Q: A phenylalanine on one strand of the target, a DUF4313 domain-containing protein from Ruminococcus gnavus, sits where the binding loops of a nanobody converge.

The target is: MTNRRILDYNWEYGTEKIMIHVGKYESGGLYIGMLCEIDGNLEFFSDLTKNIPGYELAYNEAYITYDFRKSNLAFIERYKLGVLKPAYARSGFCTYPMVAFDLKRLAELDPEGTKQFAQQVGIELG

The starting nanobody is: QVQLQESGGGLVQAGGSLRLSCAASGNTSGIGQMGWYRQAPGKEREFVAGINRTGITFYADSVKGRFTISRDNAKNTVYLQMNSLKPEDTAVYYCAVFAFENENGFIRKDYWGQGTQVTVSS

In silico complex, binder last:
């Protein structure tokens, strides 16, 4: 069994049971995605964040993917994952909002992934 | 490493149909999502459609109802059925694979195909 908490994700197709997955993009930035359990296995459900090159980000900052953006922002607010910043990135025809994530809160939801991320960026979780 | 091979592009008249295929090979165990992006000349690459391992599908608003994505997990192959094609669908279509690598899938990594040209004439 995973140590991740099960959360409700509400989107246009209803409500899904998901778990937060905290990782890192190959380029080095914070990755947050969502997993679901299918027949006892963890499977990828959807990304929460989006990797957009060319923008400087603090260790806890990430852009939110355009797909299902309204649902993703509502989810972030509901579970207090972070704070919406007045900054954004542009890529193609889309504008991506930035969130400053709360790593201590993420550690409550995905303890192992968040611990690994904090260790790699040199942050103590207190 | 993951390698991607697209096929199925070509020239078609408006209103017509095409079916794109993309086969993934190499180390495919960490693949979470497969999908299609497109890039028209002078424009940035944009999302078209994606499908995860469980069969959940995602579509750009501009293609909903006209395009259908599907996946054969045994063959690690994704398909894009494109119907009711419009001249504005003209672009190079890229297969994309979003994978999770390293212990516990900690590293999120993207792989891209070489692209296949789709041209829709009026």

How should I read the substitutions made in this binder?

A: Each round is compared with the working design, the best so far. Structures and binding effects alike are computed, and none has been tested by experiment.

Q: What does p.Ile107Thr do? In CDR3, Ile107 rests against target Lys24 and Glu26.

A: Predicted binding is about the same, so the starting design stays. Threonine only grazes target Lys24, Tyr25 and Glu26, which suggests that the isoleucine's packing contributes little.

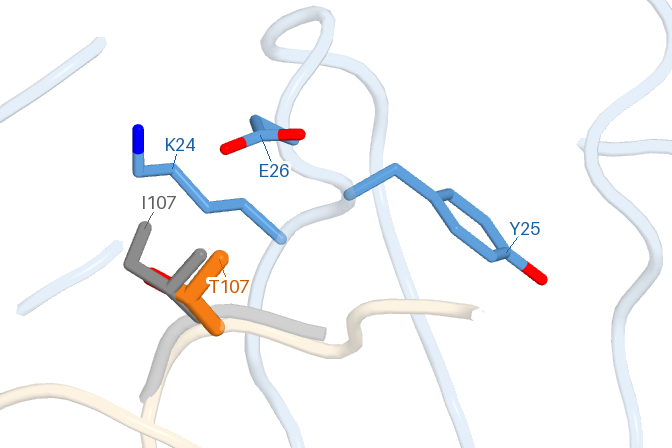
Binder p.Ile107Thr is shown beside target Lys24, Tyr25 and Glu26, with the old side chain gray, the new one orange and target residues blue. Only one of the repeated predictions is pictured each time, with dashes for its possible hydrogen bonds; the description keeps to bonds found in a majority of the models.

Q: What about p.Gly32Asn + p.Gln33Leu in CDR1? Gly32 brushes that target phenylalanine, Phe44, and Gln33 lies against it.

A: The pair ranks worse and is dropped. Both new residues meet target Phe44, but binder Glu44 loses target Ser91 and Gly92, and binder Thr54 loses target Glu43. Those losses may outweigh the local packing.

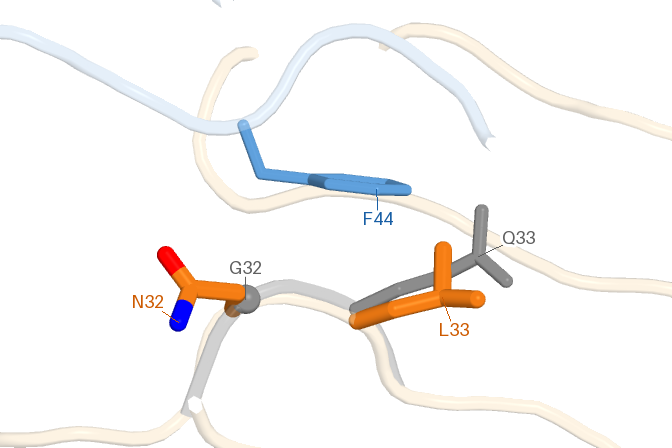
Binder p.Gly32Asn + p.Gln33Leu is shown with target Phe44.

Q: And p.Thr54Gly + p.Ile107Thr? Thr54 in CDR2 contacts target Ile38 and Glu43, while Ile107 contacts target Lys24 and Glu26.

A: It ranks about level, and neither substitution is kept. Both positions now make only glancing contact, and binder Arg108 loses its backbone hydrogen bond to target Glu26. The Thr54 side chain appears dispensable.

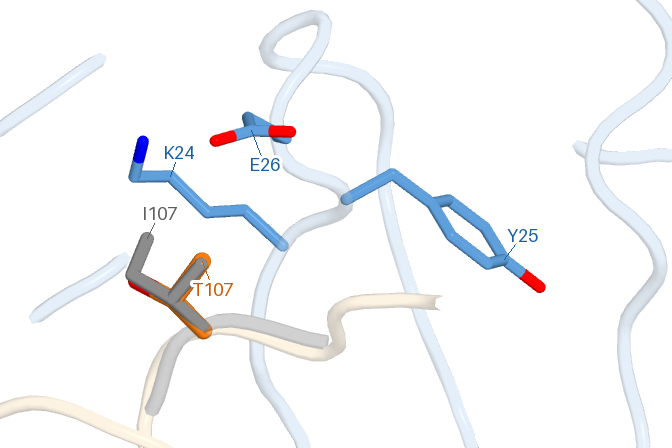
Binder p.Ile107Thr appears with target Lys24, Tyr25 and Glu26.

Q: In CDR3, the Gly105 backbone hydrogen-bonds to target His21. Arg108 pairs with the target backbone at Lys24 and Glu26, lies against Tyr25 and Tyr31, and forms a salt bridge with Asp47. How does p.Gly105Asn + p.Arg108Phe fare?

A: It is predicted to bind far more weakly and is discarded. No reliable pose emerges. Phenylalanine cannot make the salt bridge, and asparagine allows less backbone freedom than glycine, so either could be responsible.

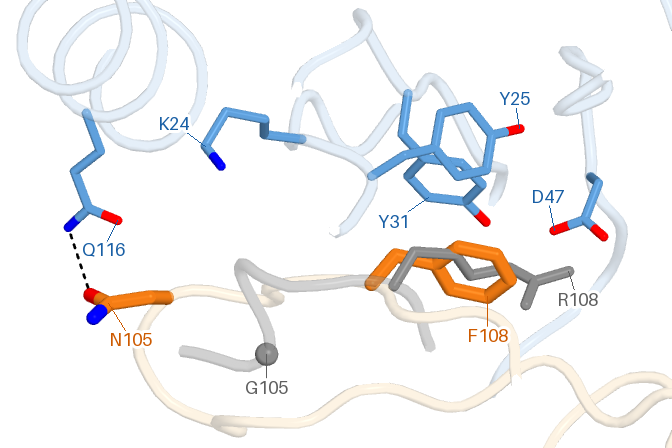
Binder p.Gly105Asn + p.Arg108Phe is drawn with target Lys24, Tyr25, Tyr31, Asp47 and Gln116.

Q: What happens with p.Ile56Arg + p.Phe106Tyr? Ile56 in CDR2 touches target Phe45. Phe106 in CDR3 nestles among target Gly23, Lys24, Gln116, Phe117 and Gln120, pairing its backbone with that of Lys24.

A: Predicted binding is far weaker, so the working design stands. The binder cannot be placed with confidence. A charge beside target Phe45 could be costly, as could an extra hydroxyl in the pocket between strand and helix.

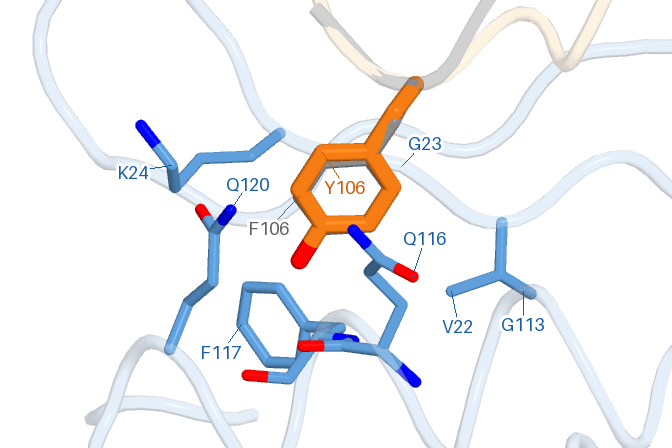
Binder p.Phe106Tyr is shown among target Gly23, Lys24, Gln116, Phe117 and Gln120.

Q: What of p.Thr54Ile alone, at the position touching target Ile38 and Glu43?

A: It is predicted to leave binding essentially unchanged and is not adopted. Isoleucine packs against target Glu43 only, so added hydrophobic bulk seems to gain nothing here.

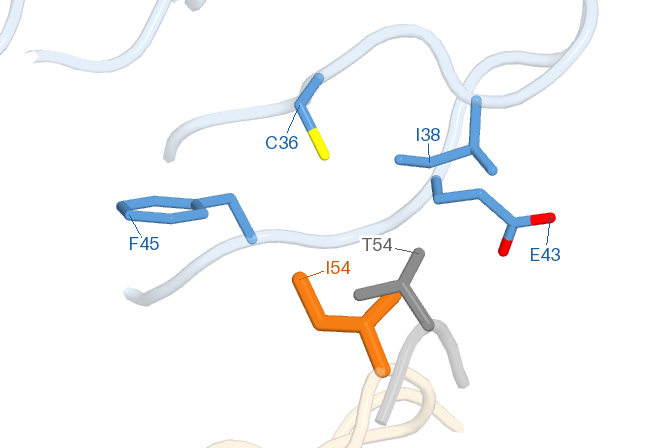
Binder p.Thr54Ile appears with target Cys36, Ile38, Glu43 and Phe45.

Q: Asn52 in CDR2 touches target Phe44 and hydrogen-bonds to the backbone there and at Phe45. Phe98 in CDR3 skims target Asp47. What does p.Asn52Asp + p.Phe98Trp do?

A: It ranks far worse and is set aside, with no dependable pose. Aspartate lacks the amide that lets asparagine donate hydrogen bonds, and it brings negative charge toward an acidic stretch of the target. Tryptophan may also be too large, and the effects cannot be separated.

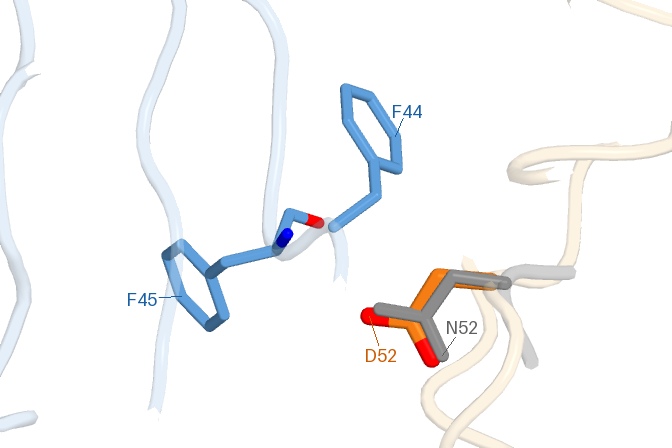
Binder p.Asn52Asp is overlaid on the earlier design's pose beside target Phe44 and Phe45.

Q: How about p.Thr54Gly + p.Ile56Leu, where the old residues meet target Ile38 and Glu43, and target Phe45, respectively?

A: This pair is predicted to bind more tightly and becomes the working design. Gly54 hardly reaches its target neighbors, while Leu56 keeps the contact with target Phe45. Leucine's different branching may fit better, perhaps helped by a more flexible loop, but the contacts show no clear gain.

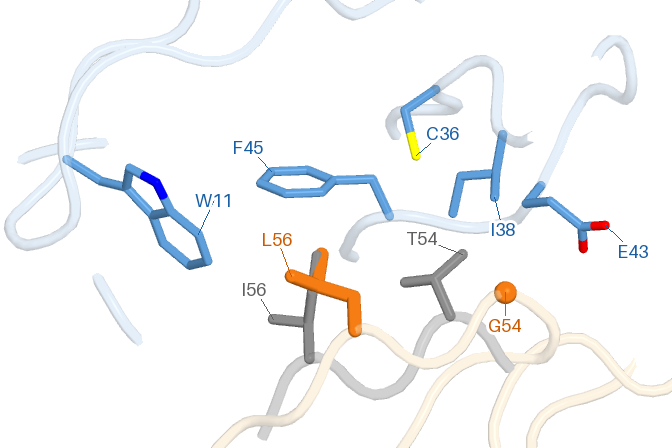
Binder p.Thr54Gly + p.Ile56Leu is drawn with target Trp11, Cys36, Ile38, Glu43 and Phe45.

Q: And p.Phe106Glu + p.Ile107Leu? Phe106 fills the target pocket between strand and helix, and Ile107 leans on target Lys24 and Glu26.

A: The pair is predicted to weaken binding greatly and is not kept. Its placement is uncertain. Putting a carboxylate where an aromatic ring was enclosed is a plausible cause, though the leucine may contribute.

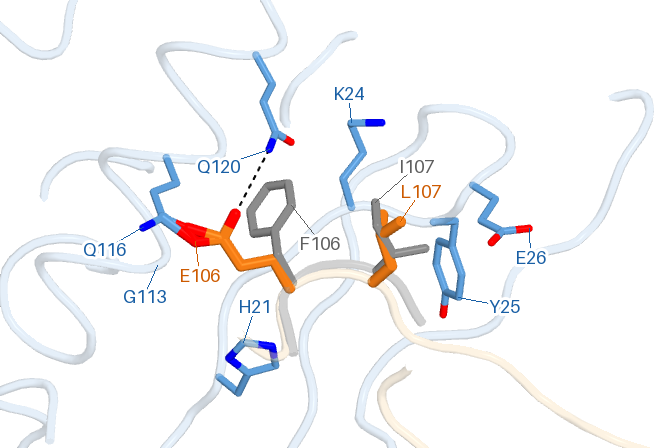
Binder p.Phe106Glu + p.Ile107Leu is shown with target Lys24, Glu26, Gln116 and Gln120.

Q: What about p.Phe106Thr + p.Arg108Leu? That replaces the same ring, along with the arginine contacting target Lys24, Tyr25, Tyr31 and Asp47.

A: It is predicted to bind far worse, and the working design stays. The binder adopts a different pose, with Leu108 against target Phe44 and Thr106 finding no consistent partner. Removing both ring and salt bridge probably leaves CDR3 without its anchors.

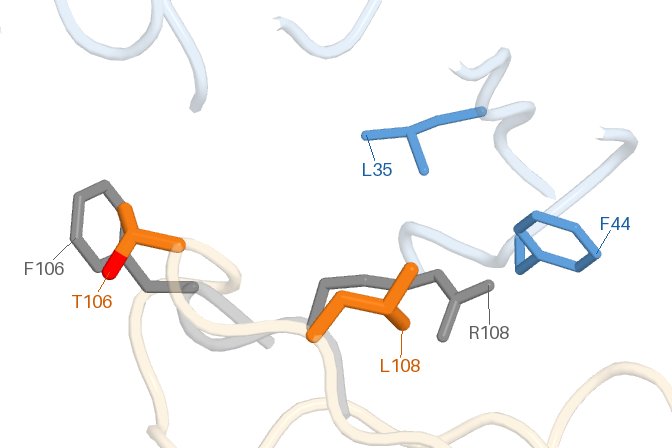
Binder p.Phe106Thr + p.Arg108Leu appears with target Leu35 and Phe44, the old binder overlaid on the new pose.

Q: Binder Gln33 lies against target Phe44. What does p.Gln33Leu do by itself?

A: Predicted binding is stronger, and the substitution is carried forward. Leu33 keeps that contact, although binder Asn52 loses its packing against target Phe44 and its hydrogen bond to target Phe45. A nonpolar side chain probably suits the ring better than an amide. The earlier pair containing Leu33 ranks worse, so its surroundings seem to matter.

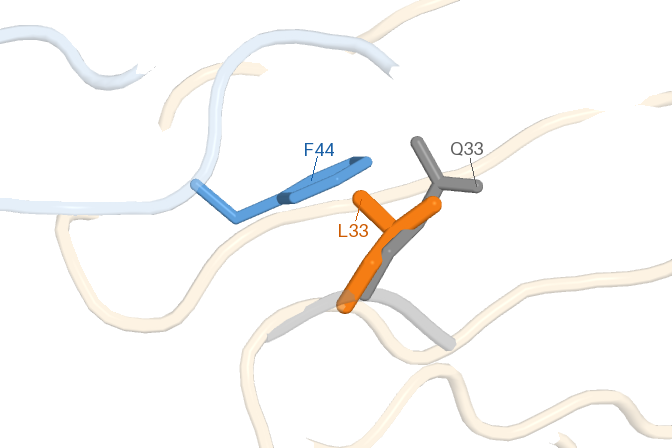
Binder p.Gln33Leu is drawn beside target Phe44.

Q: How does p.Leu56Ile + p.Gly105Gln fare? Leu56 touches target Phe45, and the Gly105 backbone bonds to target His21.

A: It ranks far worse and is dropped. Both contacts survive, while others shift, with binder Phe98 losing target Phe44 and binder Phe58 gaining target Phe68, for example. This does not readily explain so large a fall. The loop may need glycine at 105, but the return to isoleucine could also matter.

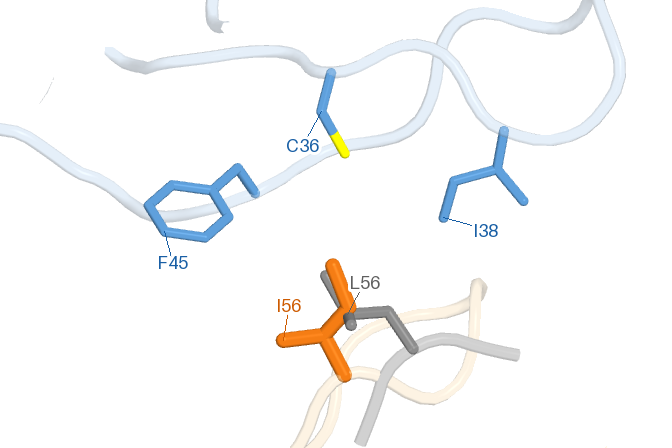
Binder p.Leu56Ile is shown with target Cys36, Ile38 and Phe45.

Q: What comes of p.Gly32Asn + p.Phe98Leu? In the working design, Gly32 grazes target Phe44 and Phe98 presses against it.

A: The pair is predicted to strengthen binding and joins the working design. Asn32 packs against target Glu43 and Phe44, hydrogen-bonding to the former and to the backbone of the latter. Leu98 still meets target Phe44, and binder Phe100 gains target Leu35.

The new hydrogen bonds may help, but neither substitution is isolated. Asn32 and Leu33 rank worse together in the starting design, so the smaller Leu98 or the altered CDR2 may be what accommodates them.

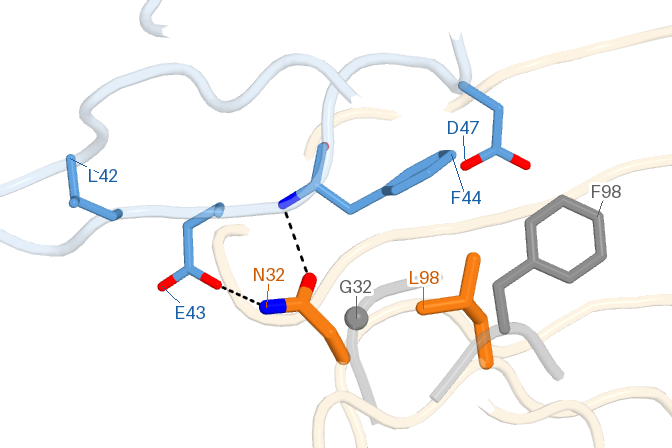
Binder p.Gly32Asn + p.Phe98Leu appears with target Leu42, Glu43, Phe44 and Asp47.

Q: And p.Gly105Phe alone, at the glycine whose backbone bonds to target His21?

A: It is predicted to bind much more weakly and is discarded. Phe105 keeps the bond and adds packing against target His21, Leu35 and Leu42. However, the pose shifts, binder Asn32 loses its hydrogen bonds, and binder Leu33 leaves target Phe44. Bulk here seems to win local contacts at the expense of CDR1.

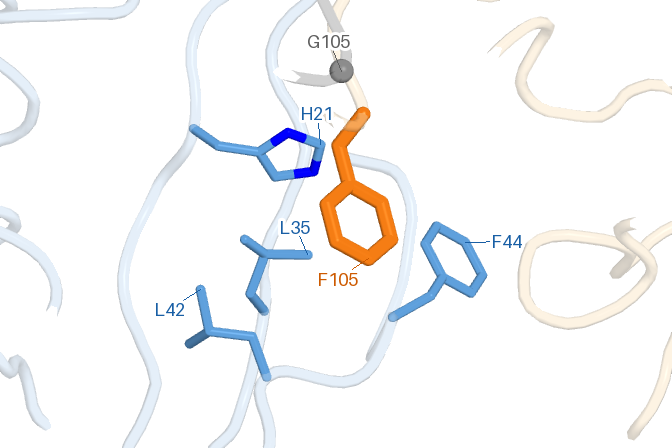
Binder p.Gly105Phe is drawn with target His21, Leu35, Leu42 and Phe44.

Q: What does p.Asn104Ser + p.Phe106Tyr do? Asn104 in CDR3 lightly touches target His21, Glu112 and Gln116, and Phe106 occupies its pocket beside target Gly23 and Phe117.

A: Predicted binding is far weaker, and the pair is not kept. There is no trustworthy pose to inspect. Both rounds containing Tyr106 fare similarly, which suggests that the pocket tolerates the hydroxyl poorly, though tyrosine is never tried alone.

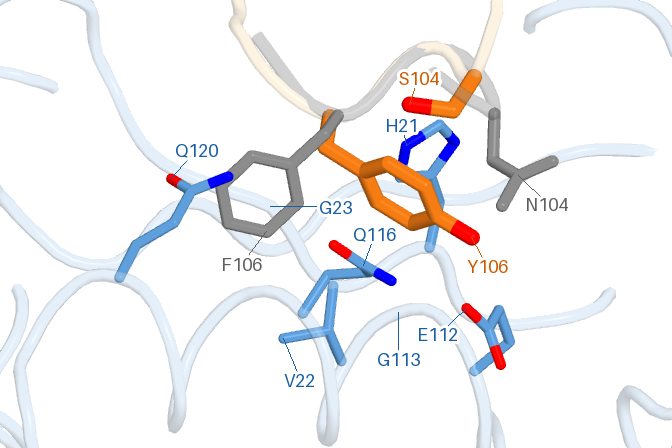
Binder p.Asn104Ser + p.Phe106Tyr is shown with target His21, Gly23, Glu112, Gln116 and Gln120.

Q: Where does that leave the design?

A: The best overall carries p.Gly32Asn + p.Gln33Leu + p.Thr54Gly + p.Ile56Leu + p.Phe98Leu. It ranks far better than the start, and its interface is predicted with confidence.

Its sequence is: QVQLQESGGGLVQAGGSLRLSCAASGNTSGINLMGWYRQAPGKEREFVAGINRGGLTFYADSVKGRFTISRDNAKNTVYLQMNSLKPEDTAVYYCAVLAFENENGFIRKDYWGQGTQVTVSS

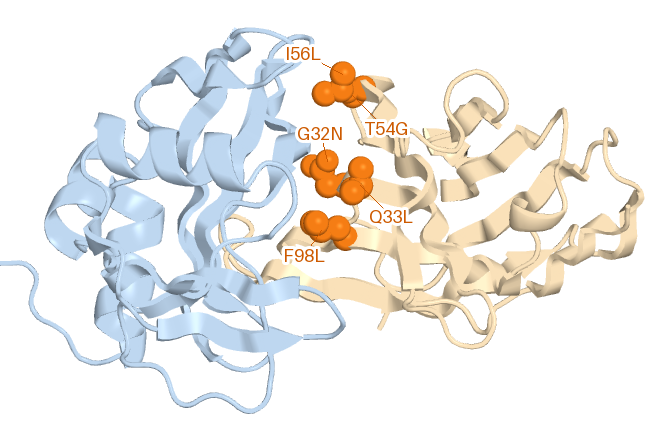
The whole final complex shows the target in pale blue and the binder in pale orange, with side chains that differ from the start as orange spheres.

Q: What does this target want from a binder?

A: Around target Phe44, the predictions favor nonpolar packing from binder Leu33, Leu98 and Phe100, with the amides of Asn32 and Asn52 bonding to the target backbone. Binder Arg53 supplies a positive charge for target Glu43. Nearby, binder Gly54 and Leu56 are favored as a pair.

In CDR3, they favor glycine at 105, phenylalanine at 106 for the pocket between strand and helix, and backbone pairing with target Lys24. Binder Arg108 and Lys109 complement target Asp47 and Glu26, while binder positions 54 and 107 appear more tolerant.

The predictions argue against adding a side chain at binder position 105. On the evidence of paired substitutions only, they also disfavor polar replacements at 106, losing the arginine at 108, and aspartate at 52 combined with tryptophan at 98.